Designing a nanobody against a bacterial DUF302 protein

The target is a bacterial DUF302 domain-containing protein: MKRFLLISVLCGVSLPLWAMGEGMTRVQSAFSVTETLDRLEGVLQRNGLTVFARIDHRAGAERVDLSIPDTQVLVFGNPRVGTRLMQCAPSVAIDLPLKALSWQDPAGQVWLAYNTSAYLKQRHRIKGCDSILSNMTQGLRTWATKAVTP

The starting binder is a nanobody: QVQLQESGGGLVQAGGSLRLSCATSTHLSNIRLVAWFRQAPGKEREFVAVLGIGSGFTDYANSVKNRFTISRDNAKNTVYLQMNSLKPEDTAVYYCAALEKLKGSYVQLLKYNWGQGTQVTVSS

Computed backbone of the complex, before any changes:
């Protein structure tokens, strides 16, 4: 296929299509959107994180006479960890506190997603916080898995 | 605003049992999550157990796993913490905390409602 053959011929580089979704991890949930995030709230509390807010985008859509499937965001964090990240790169503040998204797709499958620590590192050119970012990666994976499985 | 009242604390010998109660001012169907925390003198407050009211999800701190059980009685609007095989290290003020059911707002700030605490003292 020759979509941009000239570009590929010049550099010899092809980007894998799955890389277009980079920046977020998503996992399937066995539960409804509300229950997925209720479970995640419990898991986060167990692990010493603070939950700050819930955003119900379907309720927001209904206020303007539009409709979407259930779509919610949980806002959470740890002020100590967040402050350490902002010391490494002040611009990371635009992406804090952390957020988890749960939504139901058109086929009825429920998903849970969050921004990866790699995304935060790349976007904000974070330097000197690699252990914090590694711990976040491990924690987010563990917490998401517990929220989405029985 | 949901009010929480703990009871059932007291003095007990090591190896003994206590059951703490967290009575809520509203039906449990109006609550999403109840958790127990504890704070020993000179220490930070720490997580003990959590119950998701709608889902039935439970979790426990490693230090209490297999000794403590969280449960509920919907008719009494009460959540319990059954504490077995108590150790002196379990000595603390125990607090319950709750998150109310979502009210269908576009944005809802999440604010835990806290009880006053009940003292548990485990003598060696």
């Amino acid at each position: 296929m020759k979509r941009f053959l000239l570009i590929s011929v010049l550099c010899g580089v092809s980007l894998p299509l799955w890389a277009m979704g980079e920046g977020m991890t998503r996992v399937q949930s066995a539960f409804s959107v509300t229950e997925t995030l209720d479970r995640l709230e419990g898991v986060l509390q167990r692990n010493g994180l603070t939950v700050f807010a819930r955003i119900d985008h379907r309720a927001g859509a209904e206020r303007v006479d539009l409709s979407i499937p259930d779509t919610q965001v949980l806002v959470f964090g740890n002020p100590r960890v967040g402050t350490r990240l902002m010391q490494c790169a002040p611009s990371v503040a635009i992406d804090l506190p952390l957020k988890a998204l749960s939504w139901q797709d058109p086929a009825g499958q429920v998903w849970l997603a969050y921004n990866t620590s790699a995304y935060l590192k790349q976007r904000h050119r974070i330097k000197g916080c690699d252990s914090i970012l590694s711990n976040m990666t491990q924690g987010l994976r563990t917490w998401a898995t517990k929220a989405v499985t029985p | 605003q949901v009010q929480l009242q703990e009871s059932g604390g007291g003095l007990v010998q090591a190896g003994g049992s206590l059951r703490l109660s967290c009575a809520t001012s509203t039906h449990l169907s109006n609550i999403r999550l109840v958790a127990w925390f504890r704070q020993a003198p000179g220490k930070e407050r720490e997580f003990v157990a959590v119950l998701g009211i709608g889902s039935g999800f439970t979790d426990y701190a490693n230090s209490v796993k297999n000794r403590f059980t969280i449960s509920r009685d919907n008719a009494k609007n009460t959540v319990y913490l059954q504490m077995n095989s108590l150790k002196p290290e379990d000595t603390a003020v125990y607090y319950c905390a709750a998150l109310e059911k979502l009210k269908g707002s576009y944005v809802q700030l999440l604010k835990y409602n806290w009880g006053q605490g009940t003292q548990v003292t485990v003598s060696s």

The site spans a target helix carrying Asp38, Glu41, Gln45 and Arg46, a strand running from Val51 to Asp56, and a helical stretch just beyond. The binder's CDR1, CDR2 and nearby framework face the first helix, while CDR3 follows the strand. Each chain is numbered sequentially, without antibody numbering.

All structures and binding effects here are computed predictions, not measurements. Each trial alters the parent, the best binder so far, and is compared with it.

1. Could changing Tyr106 to His weaken the interaction with the target? Yes, it is predicted to weaken it greatly. This CDR3 tyrosine rests against target Ile55, Asp56, His57 and Gly60, and makes a backbone hydrogen bond with Asp56. Histidine is smaller and more polar, so it may cover that patch poorly, but the variant cannot be placed reliably enough to tell.

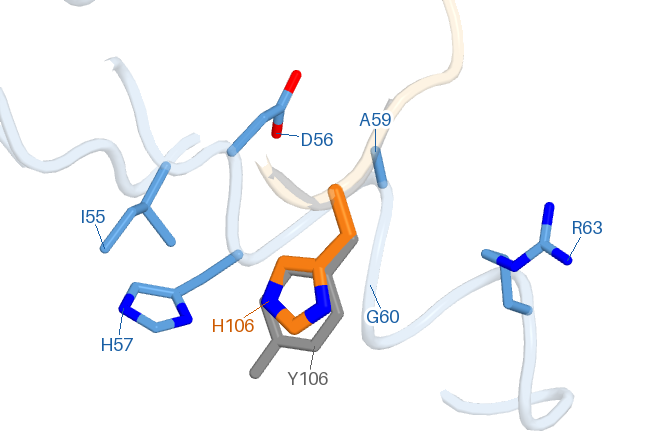
Tyr106 to His near target Ile55, Asp56 and His57, with the old side chain gray, the new one orange and target residues blue. Here and below, any dashes link polar atoms that lie close in one sampled model; only those that persist from model to model count as bonds in the text.

2. Will the target be bound less tightly after changing Tyr106 to Ser? Yes, much less tightly, by prediction. Serine keeps a hydroxyl but has no ring to lay across the patch. Again the binder's position is uncertain, so lost packing is only an inference.

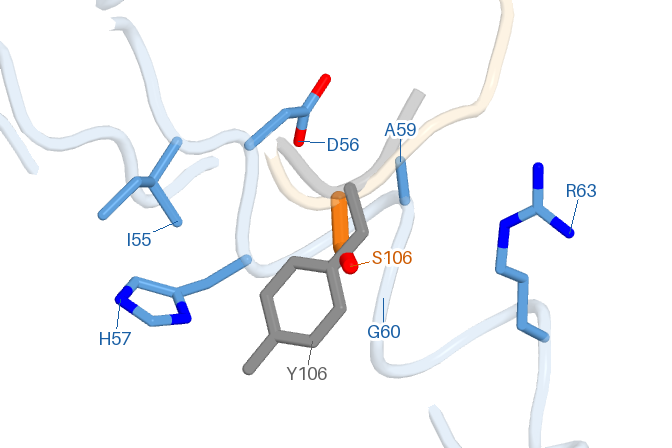
Tyr106 to Ser, with target Ile55, Asp56, His57 and Gly60.

3. Does the binder attach better after changing Tyr112 to Glu? Yes, it is expected to attach far better. In CDR3, glutamate keeps the tyrosine's hydrogen bond to target Gln45 without the ring's packing. Binder Leu33 now meets Gln45, Leu99 reaches target Val51, and Tyr106 reaches target Arg63, although binder Ser55, Asn62 and Leu102 lose contacts. Removing the ring perhaps lets the binder settle differently. This variant becomes the parent.

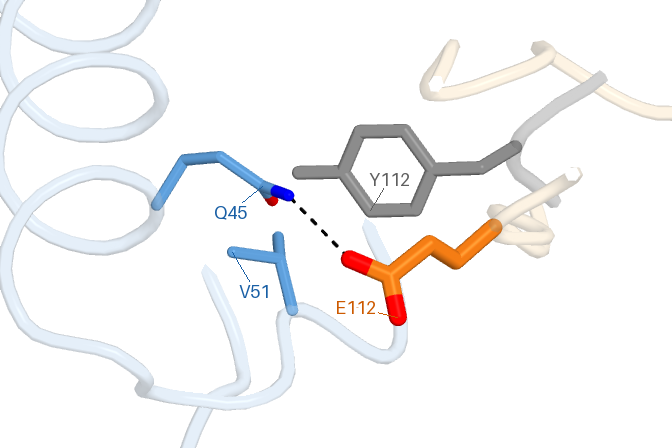
Tyr112 to Glu, with target Gln45 and Val51.

4. Is the Phe57 to Gln variant at least as good as the parent? No, its predicted binding falls short. The CDR2 ring lies across target Arg39, Gly42 and Val43, whereas polar glutamine only brushes Glu35 and Arg39. Binder Asp59 loses its salt bridge to target Lys146, and Tyr106 slides from target Ile55 and His57 toward Ala59. Glycine leaves room on a helix that a flat ring probably fills well.

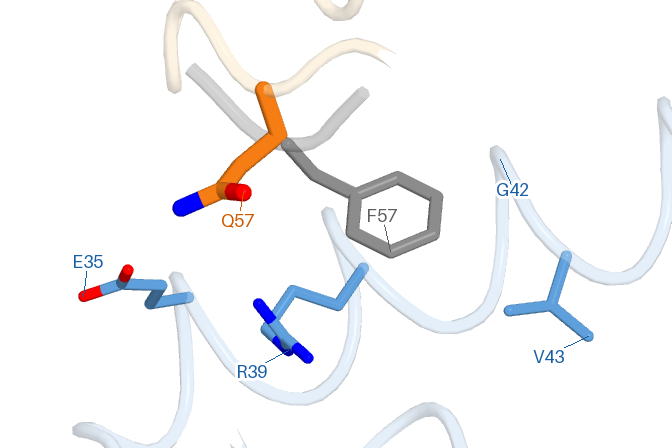
Phe57 to Gln, with target Arg39, Gly42 and Val43.

5. Could changing Ser105 to Val and Tyr106 to Phe weaken the interaction? Yes, the modelled weakening is large. Valine, like serine, only grazes the target. Phenylalanine keeps the backbone bond but no longer presses against target Asp56 or Arg63. The missing hydroxyl may matter, or branched valine may strain CDR3; this pair cannot separate the two.

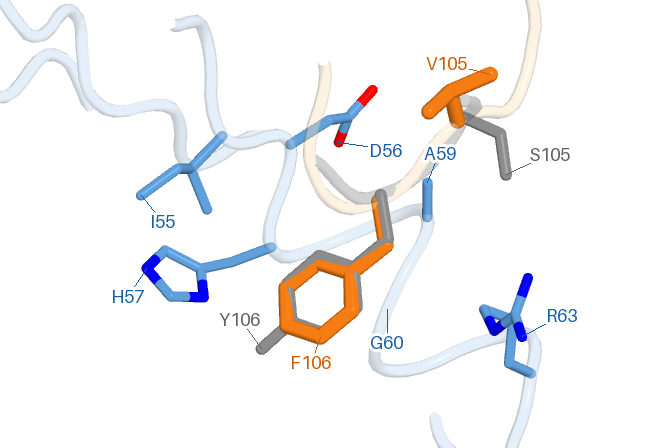
Ser105 to Val and Tyr106 to Phe, with target Ile55, Asp56, His57 and Arg63.

6. Will the target be held less tightly after changing Lys101 to Arg? No, about equally tightly, as computed. Neither side chain makes a lasting target contact from this CDR3 position, and the positive charge is preserved. The parent keeps its lysine.

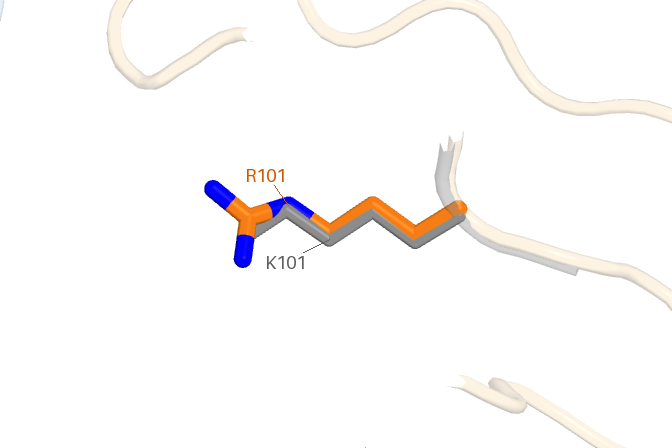
Lys101 to Arg, with no target residue close enough to be drawn.

7. Does changing Gln108 to His improve attachment? No, the binder is predicted to attach less well. This CDR3 residue keeps its backbone hydrogen bond with target Arg54, but histidine loses glutamine's packing there. Binder Tyr106 again leaves target Ile55 and His57, suggesting that the ring disturbs how the loop sits.

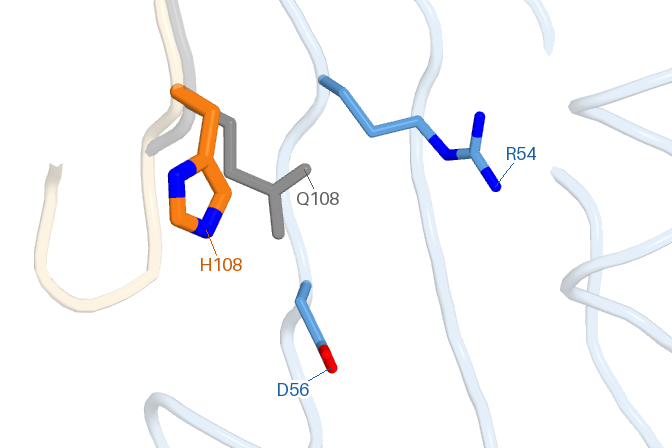
Gln108 to His, with target Arg54 and Asp56.

8. Does the Leu109 to Phe variant at least match the parent? No, it falls far short in predicted binding. Both CDR3 side chains merely skim target Phe52 and Ala53, and the only contact lost is between binder Tyr106 and target Arg63. The contacts do not explain so large a drop.

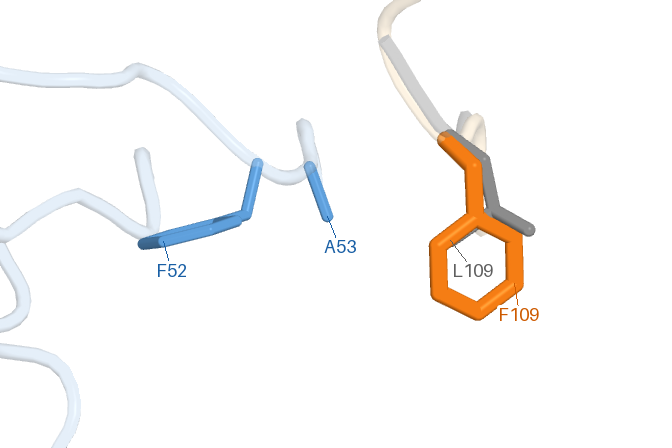
Leu109 to Phe, with target Phe52 and Ala53.

9. Could changing Leu33 to Arg weaken the interaction? Yes, the prediction is that it does. The CDR1 leucine nestles against target Glu41 and Gln45; arginine adds a salt bridge to the first and a hydrogen bond to the second. However, binder Leu99 loses target Val51 and Tyr106 loses target Arg63, while Ser55 and Leu110 regain contacts. The new bonds may not repay the cost of stripping water from a charge.

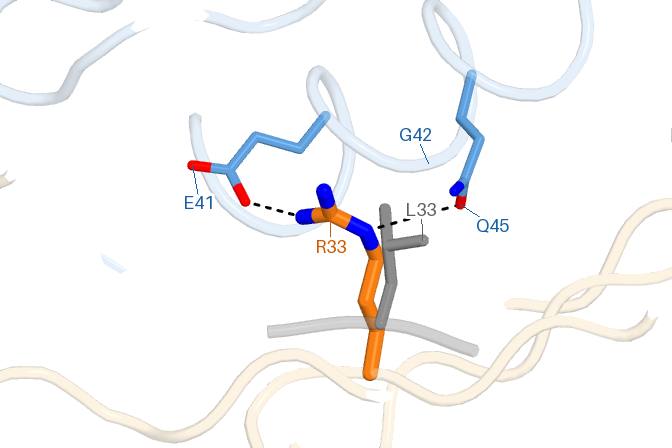
Leu33 to Arg, with target Glu41, Gly42 and Gln45.

10. Will binding be looser after changing Asp59 to Pro? Yes, it is expected to be looser. The CDR2 aspartate forms salt bridges with target Arg46 and Lys146, and uncharged proline loses both, hardly reaching Gly42 and Arg46. Lost charge pairing is the likely cause, though proline also constrains the backbone.

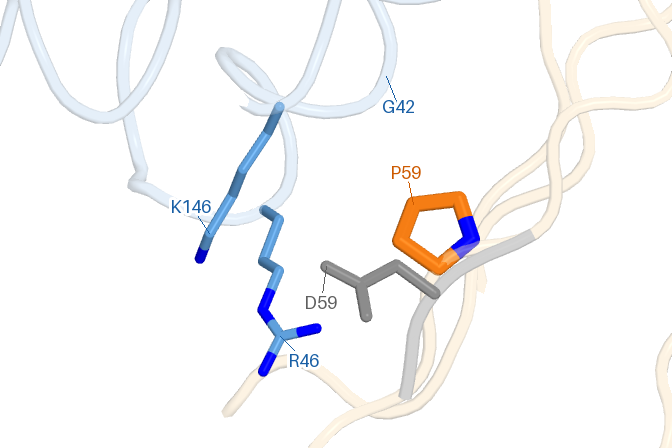
Asp59 to Pro, with target Gly42, Arg46 and Lys146.

11. Does the binder attach better after changing Gln108 to Tyr? No, less well, according to the prediction. Tyrosine retains both the backbone bond and the packing with target Arg54, so lost packing there cannot explain both substitutions at 108. What they share is the shift of binder Tyr106 away from target Ile55 and His57, which hints that slender glutamine suits the loop better than a ring.

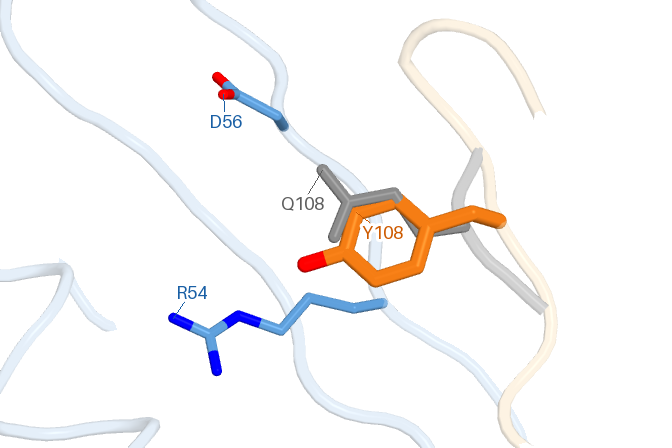
Gln108 to Tyr, with target Arg54 and Asp56.

12. Is the Leu110 to Phe variant at least the parent's equal? Yes, and its predicted binding surpasses it. The CDR3 leucine covers target Val51, Phe52 and Ala53, with a backbone hydrogen bond to Phe52. Phenylalanine keeps all this and extends to Glu41 and Arg54, apparently filling more of the space between strand and helix. It is carried forward.

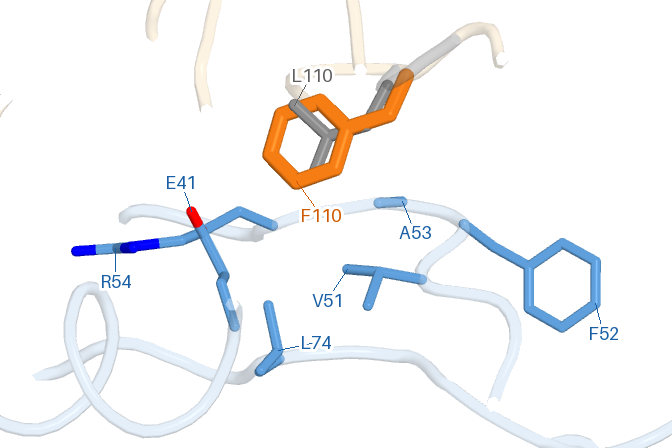
Leu110 to Phe, with target Glu41, Val51, Phe52, Ala53 and Arg54.

13. Could changing Leu99 to Arg and Glu112 to Phe weaken the interaction? Yes, it is predicted to weaken it sharply. In CDR3, Arg99 trades leucine's contact with target Val51 for a salt bridge to Glu41, but approaches the like charge of target Arg54. Phe112 leans on target Gln45, which glutamate only grazes in this parent, and binder Leu33 loses its contact there. Either substitution could be responsible.

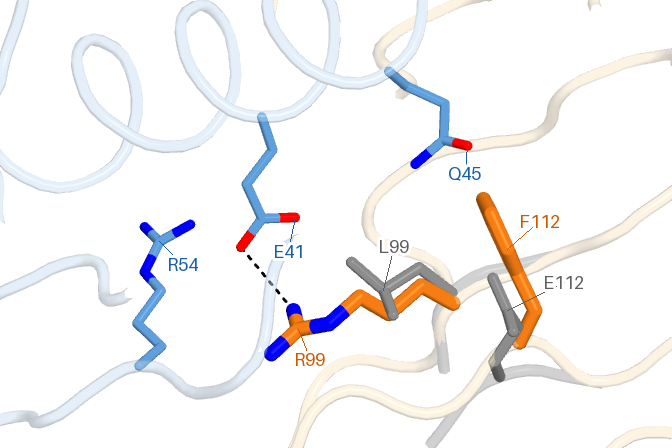
Leu99 to Arg and Glu112 to Phe near target Glu41, Gln45 and Arg54, with the old binder laid onto the new pose.

14. Will the target be bound less tightly after changing Phe57 to Leu? Yes, less tightly, as modelled. Leucine meets target Asp38 and Arg39 but abandons Gly42 and Val43, and binder Tyr106 slips as it does with glutamine here. Being hydrophobic seems insufficient; the ring's shape probably counts.

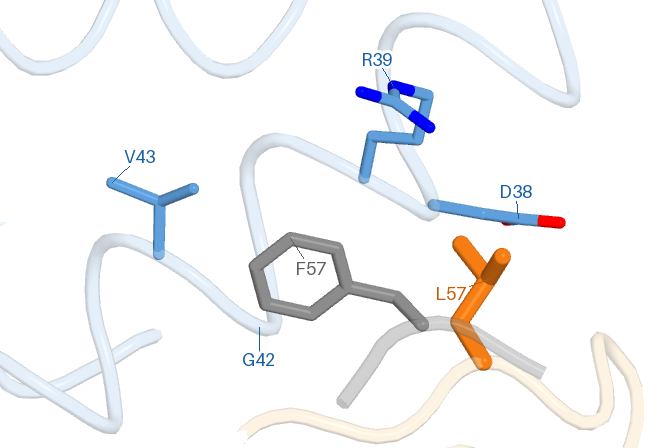
Phe57 to Leu, with target Asp38, Arg39, Gly42 and Val43.

15. Does attachment improve after changing Gly54 to Arg and Phe110 back to Leu? Yes, it is predicted to improve. Where CDR2 glycine makes no steady contact, binder Arg54 takes over the salt bridge to target Asp38 from binder Arg32, despite lying near the target's own Arg54. Leu110 keeps the backbone bond but covers only target Phe52 and Ala53. This new parent outranks the trial 3 design too, and differs from it only at 54, so the arginine appears helpful. Whether the return to leucine helps is untested.

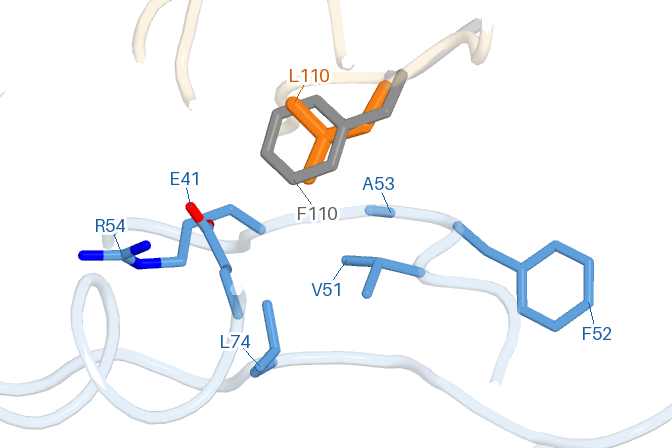
Phe110 to Leu, with target Glu41, Val51, Phe52, Ala53 and Arg54.

16. Is the Ser105 to Ala variant at least as good as the parent? Yes, it roughly matches it in predicted binding. Both small side chains only brush target Asp56 and Ala59, so the hydroxyl seems dispensable, though bulkier valine remains an open question. Serine stays.

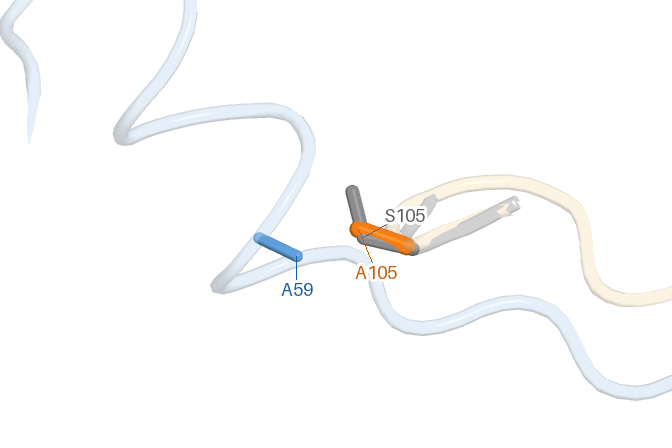
Ser105 to Ala, with target Ala59.

17. Could changing Leu99 to Arg on its own weaken the interaction? Yes, the computed loss is large. Arginine gains a salt bridge to target Glu41 and a hydrogen bond to the Val51 backbone, but gives up leucine's hydrophobic contact with Val51. Binder Leu33 leaves target Gln45, and binder Arg54 cedes target Asp38 to Arg32. A long charged side chain seems to unsettle this region, which could also account for trial 13.

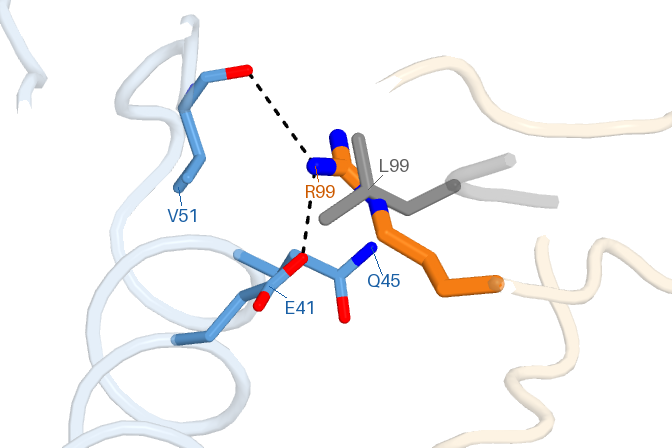
Leu99 to Arg, with target Glu41, Gln45 and Val51.

18. Will the target be held less tightly after changing Tyr106 to Lys? Yes, far less tightly, by prediction. Lysine keeps the backbone bond and touches target Ile55 and Gly60, but loses the packing against Asp56 and His57 and forms no salt bridge. Binder Phe57 also leaves target Arg39. A flexible chain appears to be a poor stand-in for tyrosine's broad face.

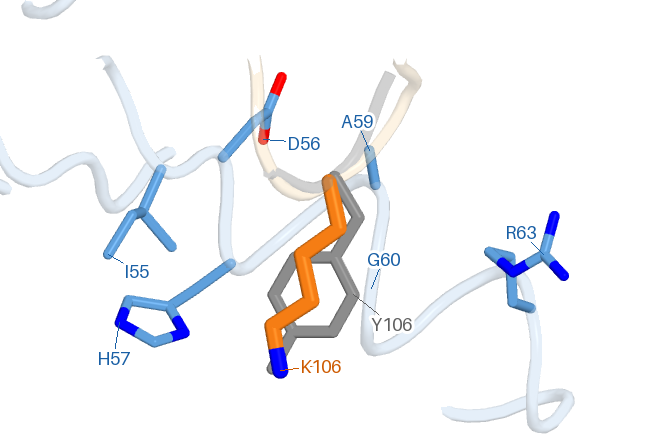
Tyr106 to Lys, with target Ile55, Asp56, His57 and Gly60.

The best design comes from trial 15 and carries Gly54 to Arg and Tyr112 to Glu. Its interface is confidently modelled, and it is predicted to bind far better than the start: QVQLQESGGGLVQAGGSLRLSCATSTHLSNIRLVAWFRQAPGKEREFVAVLGIRSGFTDYANSVKNRFTISRDNAKNTVYLQMNSLKPEDTAVYYCAALEKLKGSYVQLLKENWGQGTQVTVSS

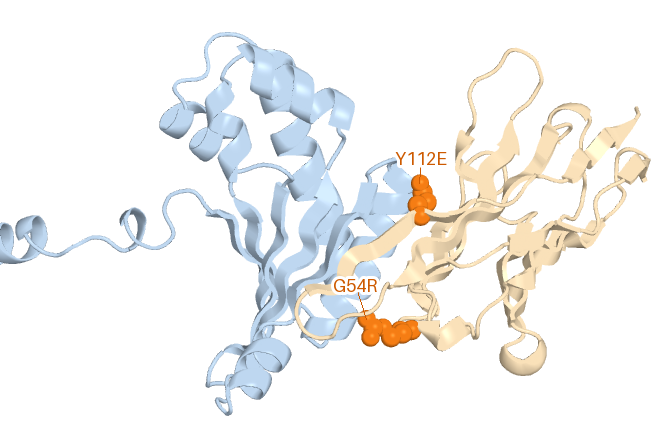
The whole final complex, with the target pale blue, the binder pale orange and side chains that differ from the start as orange spheres.

What does this target want from a binder? Along its strand, the predictions favor backbone hydrogen bonds from binder positions 106, 108 and 110, with tyrosine at 106, glutamine at 108, and leucine or phenylalanine at 110. Along its helix, they favor phenylalanine at binder position 57 over target Gly42 and Val43, aspartate at 59 beside target Arg46 and Lys146, arginine at 54 facing target Asp38, and glutamate rather than tyrosine at 112 beside target Gln45. Binder positions 101 and 105 tolerate conservative substitutions.

The predictions argue against replacing Tyr106 or Phe57, putting rings at 108 or 109, or exchanging Leu33 or Leu99 for arginine, where a new salt bridge to target Glu41 does not make up for what is lost.